The starting design was a nanobody that sat with all three CDR loops against its target, the outer-membrane lipoprotein carrier protein of Psychromonas ingrahamii.

Target sequence: ATDSQLLKEKLAKFSFINAEFSQQVSSPEGKILDDSQGMLAISRPGKFRWEVLMPEEELIVSDGQTMWMYSPFIEQVTLLNLSDAIQGTPFILLSGANESQWADYQVNKVNDQFIVKNIAGTVQDRSFIFEFNKSSQVSKFVVIEALGQRSEFKLSHKVLSKPWVEGFFDFSIPAGVEIDDQR

Starting nanobody: QVQLQESGGGLVQAGGSLRLSCTTSGFIPRRAVVSWFRQAPGEEREFVGAIWTRSGSTDYADSVKGRFTISRDNAKNTFYLQMNSLKTEDTAVYYCARTDYSSANIPLTVWGQGTQVTVSS

Computed backbone of the complex, before any changes:
Amino acid sequence: ATDSQLLKEKLAKFSFINAEFSQQVSSPEGKILDDSQGMLAISRPGKFRWEVLMPEEELIVSDGQTMWMYSPFIEQVTLLNLSDAIQGTPFILLSGANESQWADYQVNKVNDQFIVKNIAGTVQDRSFIFEFNKSSQVSKFVVIEALGQRSEFKLSHKVLSKPWVEGFFDFSIPAGVEIDDQR
Amino acid sequence: QVQLQESGGGLVQAGGSLRLSCTTSGFIPRRAVVSWFRQAPGEEREFVGAIWTRSGSTDYADSVKGRFTISRDNAKNTFYLQMNSLKTEDTAVYYCARTDYSSANIPLTVWGQGTQVTVSS
Repeated sequence: ATDSQLLKEKLAKFSFINAEFSQQVSSPEGKILDDSQGMLAISRPGKFRWEVLMPEEELIVSDGQTMWMYSPFIEQVTLLNLSDAIQGTPFILLSGANESQWADYQVNKVNDQFIVKNIAGTVQDRSFIFEFNKSSQVSKFVVIEALGQRSEFKLSHKVLSKPWVEGFFDFSIPAGVEIDDQR
Repeated sequence: QVQLQESGGGLVQAGGSLRLSCTTSGFIPRRAVVSWFRQAPGEEREFVGAIWTRSGSTDYADSVKGRFTISRDNAKNTFYLQMNSLKTEDTAVYYCARTDYSSANIPLTVWGQGTQVTVSS
């Protein structure tokens, strides 16, 4: 089986993610530039909630069609079509890609890492990496930017003992928030 | 709404220098990248270089390494492309672009309108 097929099979083993994350951004030289912590929930296909709790609150919610990017610090929400917003990001694969979307990516497994590159379009210098723990859950994913900056996300999975509350993957725009609708 | 304005284009002799400016409006979030691209007539848009605004890290296309430098005015929302040792092959419309990344690394890109650079022999 190809490395792409192997990754597809590993990701297909789950329909949900419920995890705490920590994120660290580093320079190509290894200096720490930024970090954050929060929660990640995914309900395939296409629904997710990315909530940063520290150092600055940020909320990204997808209901499977629309993605809301909410920044309380600047009191602004941006609305995007989900399909446009997540192409070329790890979320395209984590949230449940279809066959045509998988065809846009080249996968190479090196040791325990799946290195993923977007081969659709002309030039793409971003890559992402997936690692899995012994329970076959995604334990880490990494985004490597064109300049070599590295954003590493470590996941600590939590048991989902009951269904998500109604509206968990919906977003209601708070009063007074500037709306930037780019759909 | 984020907007970008390029300036500084013009006609210059081969071997000469030119500095382009890109001024961006609005708040620059913690994870923003300013990039330069160029497009010659009948060709696809080509990456020239980029600067990560928070870290100051830069990268350049092989065709311009050693000749072009990207920098930022810390007191202003202005980014520069210093082009030295210009060649006729550098003739193109130059565009700046700003990509804002969310904490989840989801990008949102805005493009400028472009400025013409013509390098004569």

Every structure and binding effect described here came from computation, and none was measured. Residues are numbered sequentially along each chain, not by an antibody scheme.

In CDR3, A104 rested on target W50 and F91, and I106 on target I60, M67 and F91. Beside this hydrophobic patch, binder S103 hydrogen-bonded to target Q23, W50 and E58, and binder N105 to target R126, E145 and S151. In CDR2, W52 lay against target L147 and Q149. The binder's R30, R31 and R54 all formed salt bridges with target D34. Each step was compared with the working design, meaning the best one up to that point.

## Step 1: R31→M

The CDR1 substitution R31→M left predicted binding about the same and was not kept. Methionine traded the salt bridge to target D34 and the hydrogen bond to Q23 for packing on target L33 and D34. A positive charge therefore seemed dispensable here.

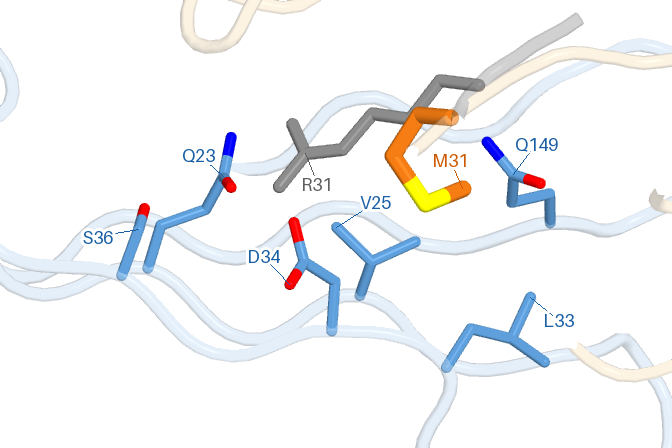
R31→M, with the old side chain in gray, the new one in orange, and target residues including Q23, L33 and D34 in blue. Each close-up shows one of several predicted models, with close polar atoms joined by dashes; the text counts only contacts that most of the models share.

## Step 2: P29→Y + N105→G

P29→Y + N105→G, in CDR1 and CDR3, ranked worse. The proline had made no stable contact, whereas the asparagine had bonded to target R126, E145 and S151. The variant could not be placed reliably on the target, so its contacts offered no explanation.

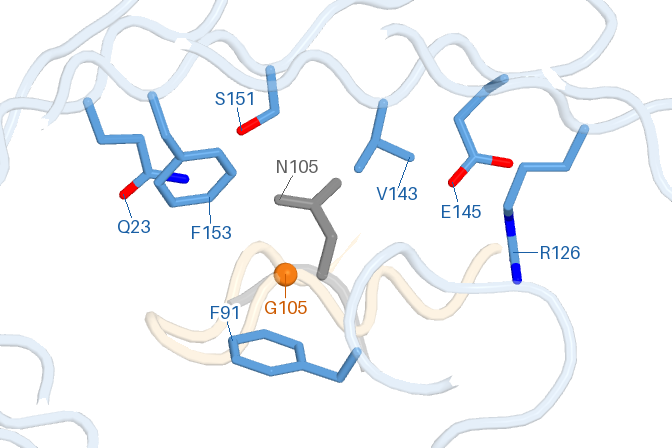
N105→G near target R126, E145 and S151.

## Step 3: A104→F

In CDR3, A104→F was expected to reduce affinity. Alanine had fitted against target W50 and F91, where a phenyl ring may have been too bulky. That inference was tentative, because the variant's pose was uncertain.

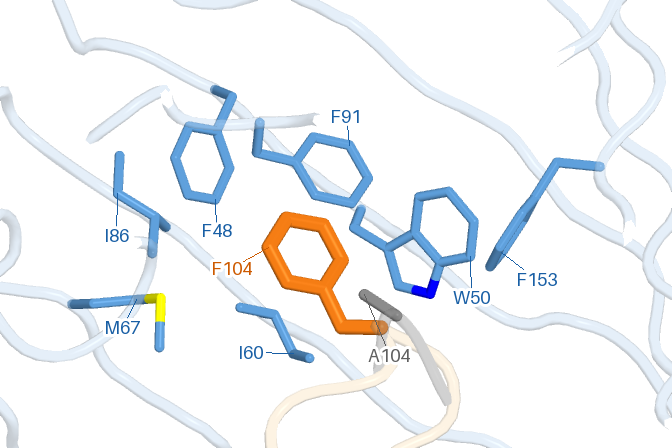
A104→F among target W50, I60 and F91.

## Step 4: V33→S + R54→N

V33→S + R54→N brought a large predicted gain and became the working design. In CDR2, residue 54 exchanged its salt bridge with target D34 for a hydrogen bond to target Q149. Binder W52 lost its own bond to that glutamine, and binder R31 settled against target V25. CDR1 residue 33 had no consistent target contact before or after. Less crowding of arginines around one aspartate may have helped, but neither substitution was tested alone.

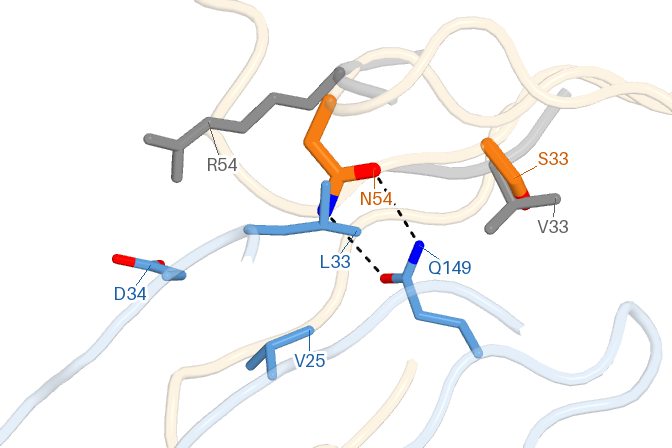
V33→S + R54→N with target V25, L33, D34 and Q149.

## Step 5: R31→N + N105→F

The predicted effect of R31→N + N105→F was strongly negative. Phenylalanine reached target W50 and F91 but gave up hydrogen bonds to Q23, E145 and S151, while binder N31 only grazed target V25 and D34. The pose shifted and binder W52 left its patch, a cost the new aromatic packing apparently could not repay.

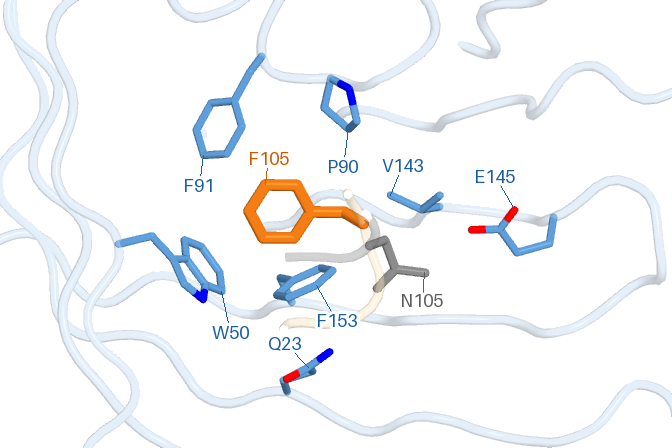
N105→F near target W50, F91, V143 and F153.

## Step 6: D59→Y

D59→Y in CDR2 made little predicted difference and was not retained. Tyrosine still lay against target L147 and added a hydrogen bond to its backbone. An exposed hydrogen bond often just replaces one to water, which may be why it earned nothing.

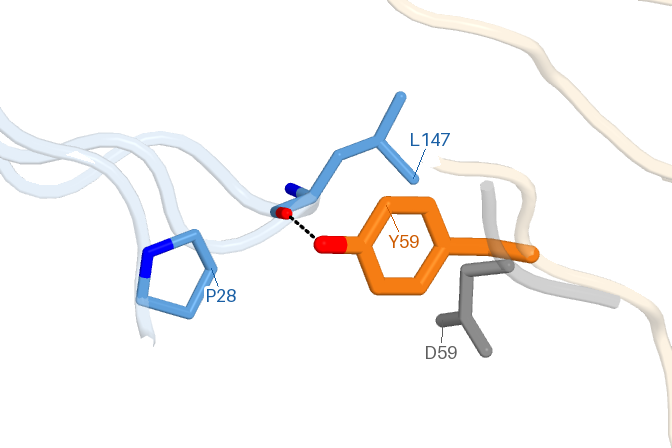
D59→Y beside target P28 and L147.

## Step 7: S55→K + L108→K

S55→K + L108→K ranked far worse. In CDR2, residue 55 left target L33 to form salt bridges with D34 and D35. In CDR3, residue 108 switched from packing to hydrogen bonding with target Q182. The charges were complementary, but the binder shifted, losing contacts between its R31 and target V25 and between its W52 and target E145.

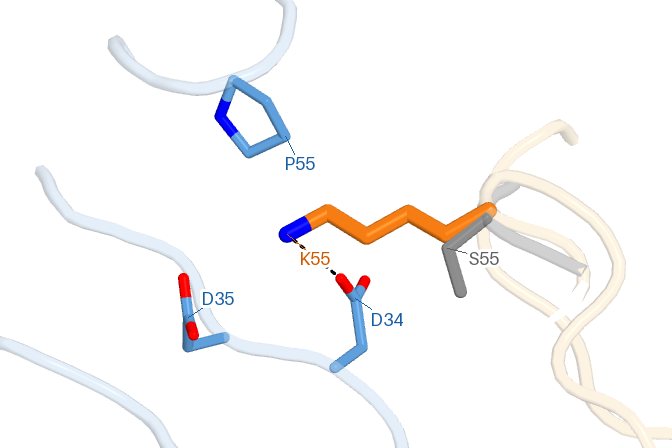
S55→K near target D34 and D35, with the old binder overlaid on the new pose.

## Step 8: N105→G

Alone, N105→G was predicted to be roughly neutral, and the working design kept asparagine. Glycine lost hydrogen bonds to target Q23, E145 and S151, along with packing on V143 and F153. Either those contacts were worth less than they looked, or new ones, such as binder R31 bonding to target Q149, compensated.

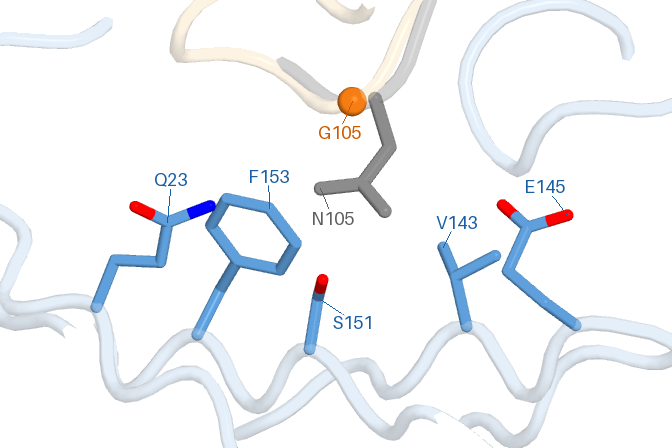
N105→G with target Q23, V143, E145, S151 and F153.

## Step 9: R31→F + W52→Y

R31→F + W52→Y was expected to hurt binding. Both rings preserved the earlier packing, F31 on target V25 and Y52 on target E145, L147 and Q149. The cost may have lain nearby, where binder N54 lost its hydrogen bond to target Q149, and binder N105 its bonds to target Q23 and E145.

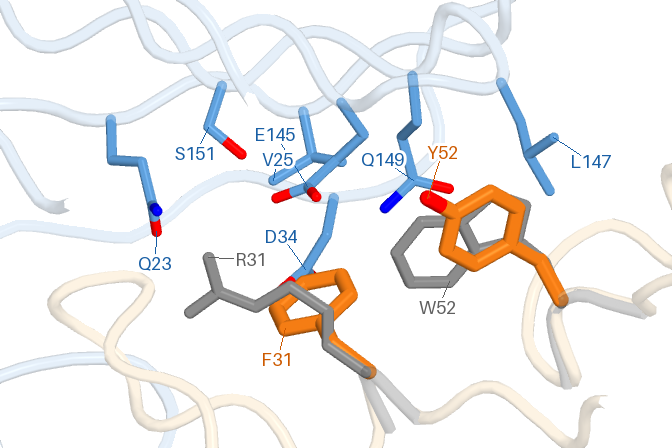
R31→F + W52→Y against target V25, D34, E145, L147 and Q149.

## Step 10: S55→I

A large predicted loss followed S55→I. Isoleucine touched target L33 as serine had, but binder W52 and N54 both lost their hold on target Q149. A bulky, branched side chain probably disturbed the way CDR2 sat.

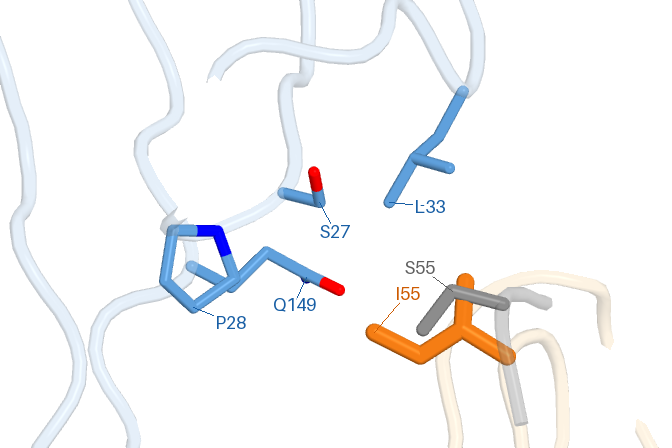
S55→I near target L33 and Q149.

## Step 11: W52→T

W52→T ranked about level with the working design and was not adopted. Tryptophan had covered target E145, L147 and Q149, whereas threonine met target L33 in a different pose. The tie thus said little about whether a small residue could serve in the original arrangement.

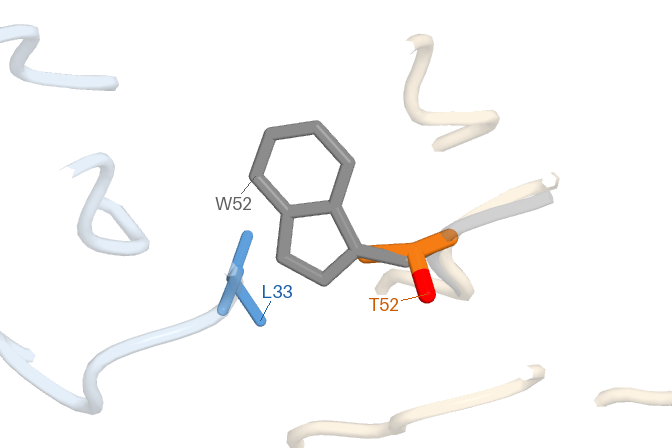
W52→T beside target L33, with the old binder overlaid on the new pose.

## Step 12: W52→I

W52→I was expected to reduce affinity sharply. Of the tryptophan's partners, isoleucine retained only target L147, and binder N54 and S55 lost their contacts with target Q149 and L33, respectively. Hydrophobicity alone seemed a poor replacement for the broad indole ring.

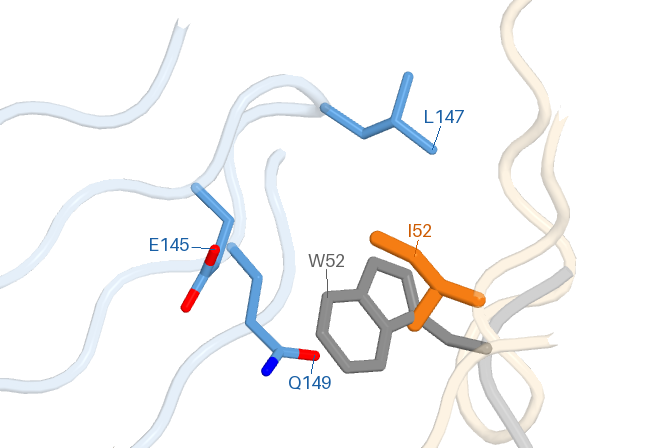
W52→I with target E145, L147 and Q149.

## Step 13: P29→Y

P29→Y by itself gave a slight predicted gain and was carried forward. Where proline had lacked a stable partner, tyrosine reached target E58 and M69, and the neighbouring binder I28 came to rest on target I74 and Q76. This wider CDR1 footprint plausibly helped. Both substitutions from step 2 had now been tolerated singly, though in a design that also carried S33 and N54.

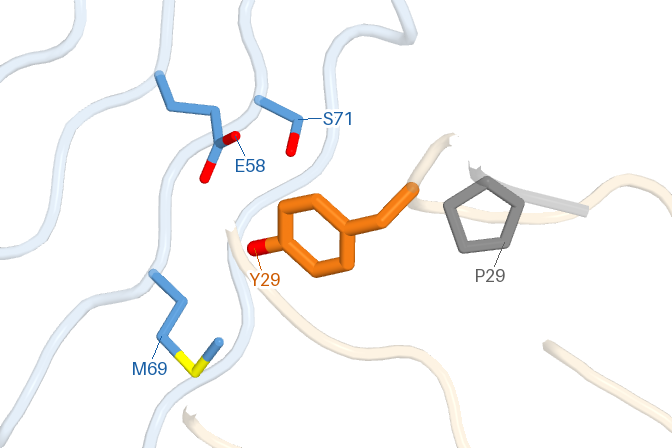
P29→Y near target E58, M69 and S71.

## Step 14: I106→Y + P107→H

With I106→Y + P107→H in CDR3, the design ranked far worse. Tyrosine kept target M67 and M69 but exchanged I60 and F91 for L80 and A85. Histidine engaged target R126, V143, E145, S151 and F153, where proline had only brushed the surface. The pose changed, suggesting that the larger pair did not fit the loop's original seat.

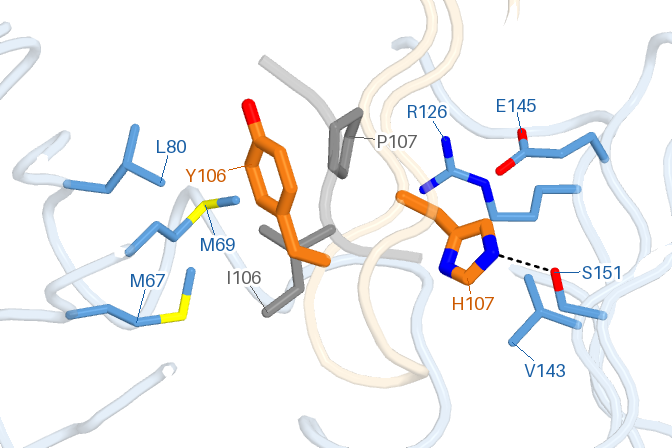
I106→Y + P107→H among target M67, M69, L80, R126 and E145.

## Step 15: A104→I

The predicted effect of A104→I was negative. Isoleucine kept target W50 and F91 and added I60, but in CDR1, I28 slipped off target Q76 and Y29 off target M69. Together with the phenylalanine result, this suggested that the site had room only for something small.

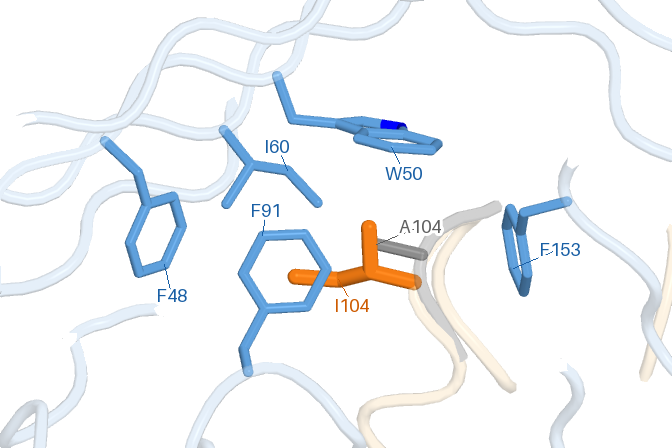
A104→I against target W50, I60 and F91.

## Step 16: I28→W

I28→W was expected to enhance affinity and entered the working design. Isoleucine had leaned on target I74 and Q76, while tryptophan, whose ring carries an NH donor, hydrogen-bonded to target D180. Binder F27 took up the contact with target I74. These gains apparently outweighed the lost salt bridge between binder R30 and target D34.

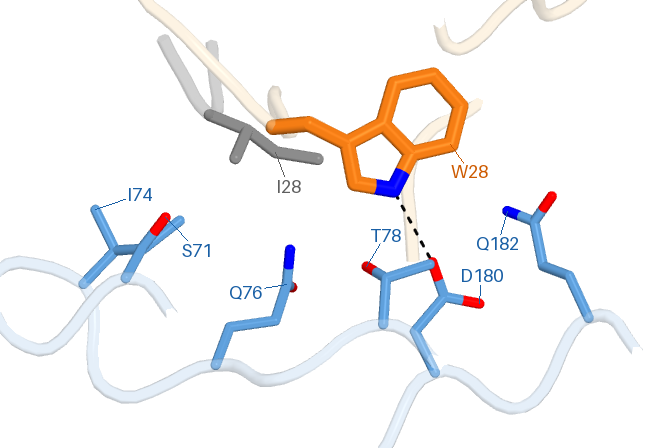
I28→W near target I74, Q76 and D180.

## Step 17: Y29→K + S103→T

Y29→K + S103→T produced a predicted loss. Lysine replaced ring packing on target E58 and M69 with a salt bridge to E58 and a hydrogen bond to S71. Threonine preserved the serine's bonds and added packing on target V52 and E58. Elsewhere, binder W28 released target D180 and binder R30 lost its salt bridge to target E56, which may have mattered, though neither substitution could be blamed individually.

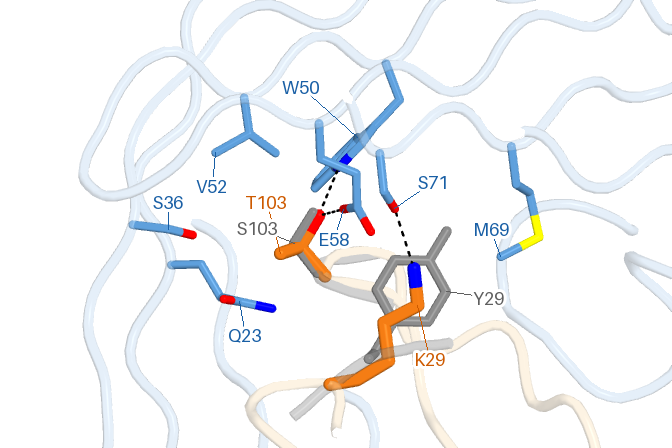
Y29→K + S103→T with target Q23, W50, E58, M69 and S71.

## Step 18: W52→Y

On its own, W52→Y was expected to hurt binding badly. Tyrosine still covered target E145, L147 and Q149 and even hydrogen-bonded to E145, so local contacts did not explain the result. The damage may have been indirect, since in CDR1, W28, R30 and R31 lost polar links to target D180, E56 and S151, respectively.

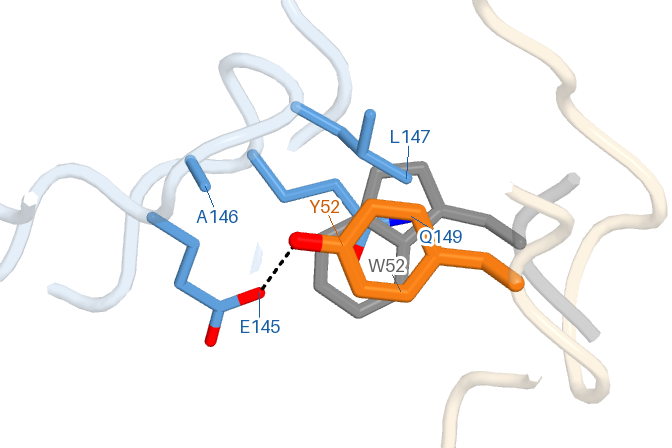
W52→Y against target E145, L147 and Q149.

## Step 19: W28→Q

W28→Q ranked worse, so tryptophan stayed. Although glutamine can also donate a hydrogen bond, it made none to target D180 and merely skimmed I74. Binder Y29 also came off target E58 and M69, suggesting that the indole had helped position its neighbour.

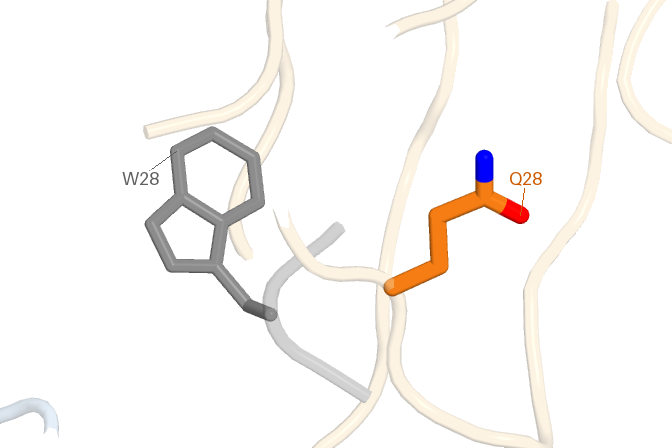
W28→Q, with the old binder overlaid on the new pose and no target residue near enough to draw.

## The resulting design

The best design came from step 16. It carried I28→W + P29→Y + V33→S + R54→N, ranked far better than the start, and had a confidently predicted interface.

Final sequence: QVQLQESGGGLVQAGGSLRLSCTTSGFWYRRASVSWFRQAPGEEREFVGAIWTNSGSTDYADSVKGRFTISRDNAKNTFYLQMNSLKTEDTAVYYCARTDYSSANIPLTVWGQGTQVTVSS

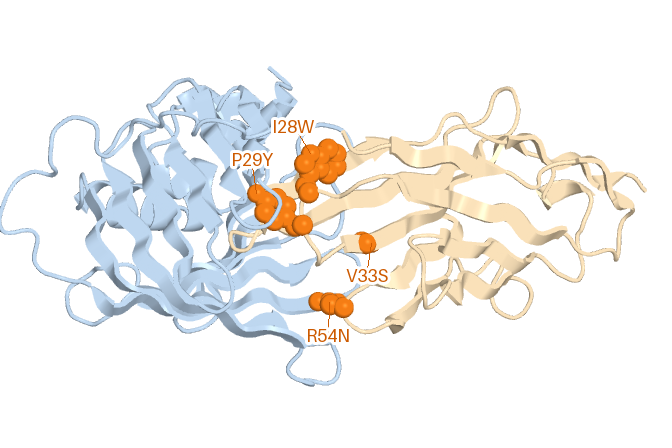
The whole final complex, with the target in pale blue, the binder in pale orange, and side chains changed from the start as orange spheres.

## What this target wanted

In CDR3, the predictions favored a small A104 and an aliphatic I106 on the target's hydrophobic patch around W50, I60, M67 and F91, with binder S103 bonding alongside. Binder N105 made many contacts, yet glycine served about as well.

In CDR2, they favored tryptophan at position 52 across target E145, L147 and Q149, and a small serine at 55. Asparagine at 54, bonding to target Q149, shared the large predicted gain with serine at binder position 33. In CDR1, they favored aromatic residues that extended the interface, W28 toward target D180 and, more modestly, Y29 on target E58 and M69.

The predictions argued against bulk at binder positions 55 and 104, and against enlarging 106 and 107 together. Tyrosine and isoleucine were poor choices at binder position 52, where threonine broke even only in another pose. A new salt bridge or hydrogen bond was no guarantee of a predicted gain, especially when it came with lost contacts elsewhere in the loops.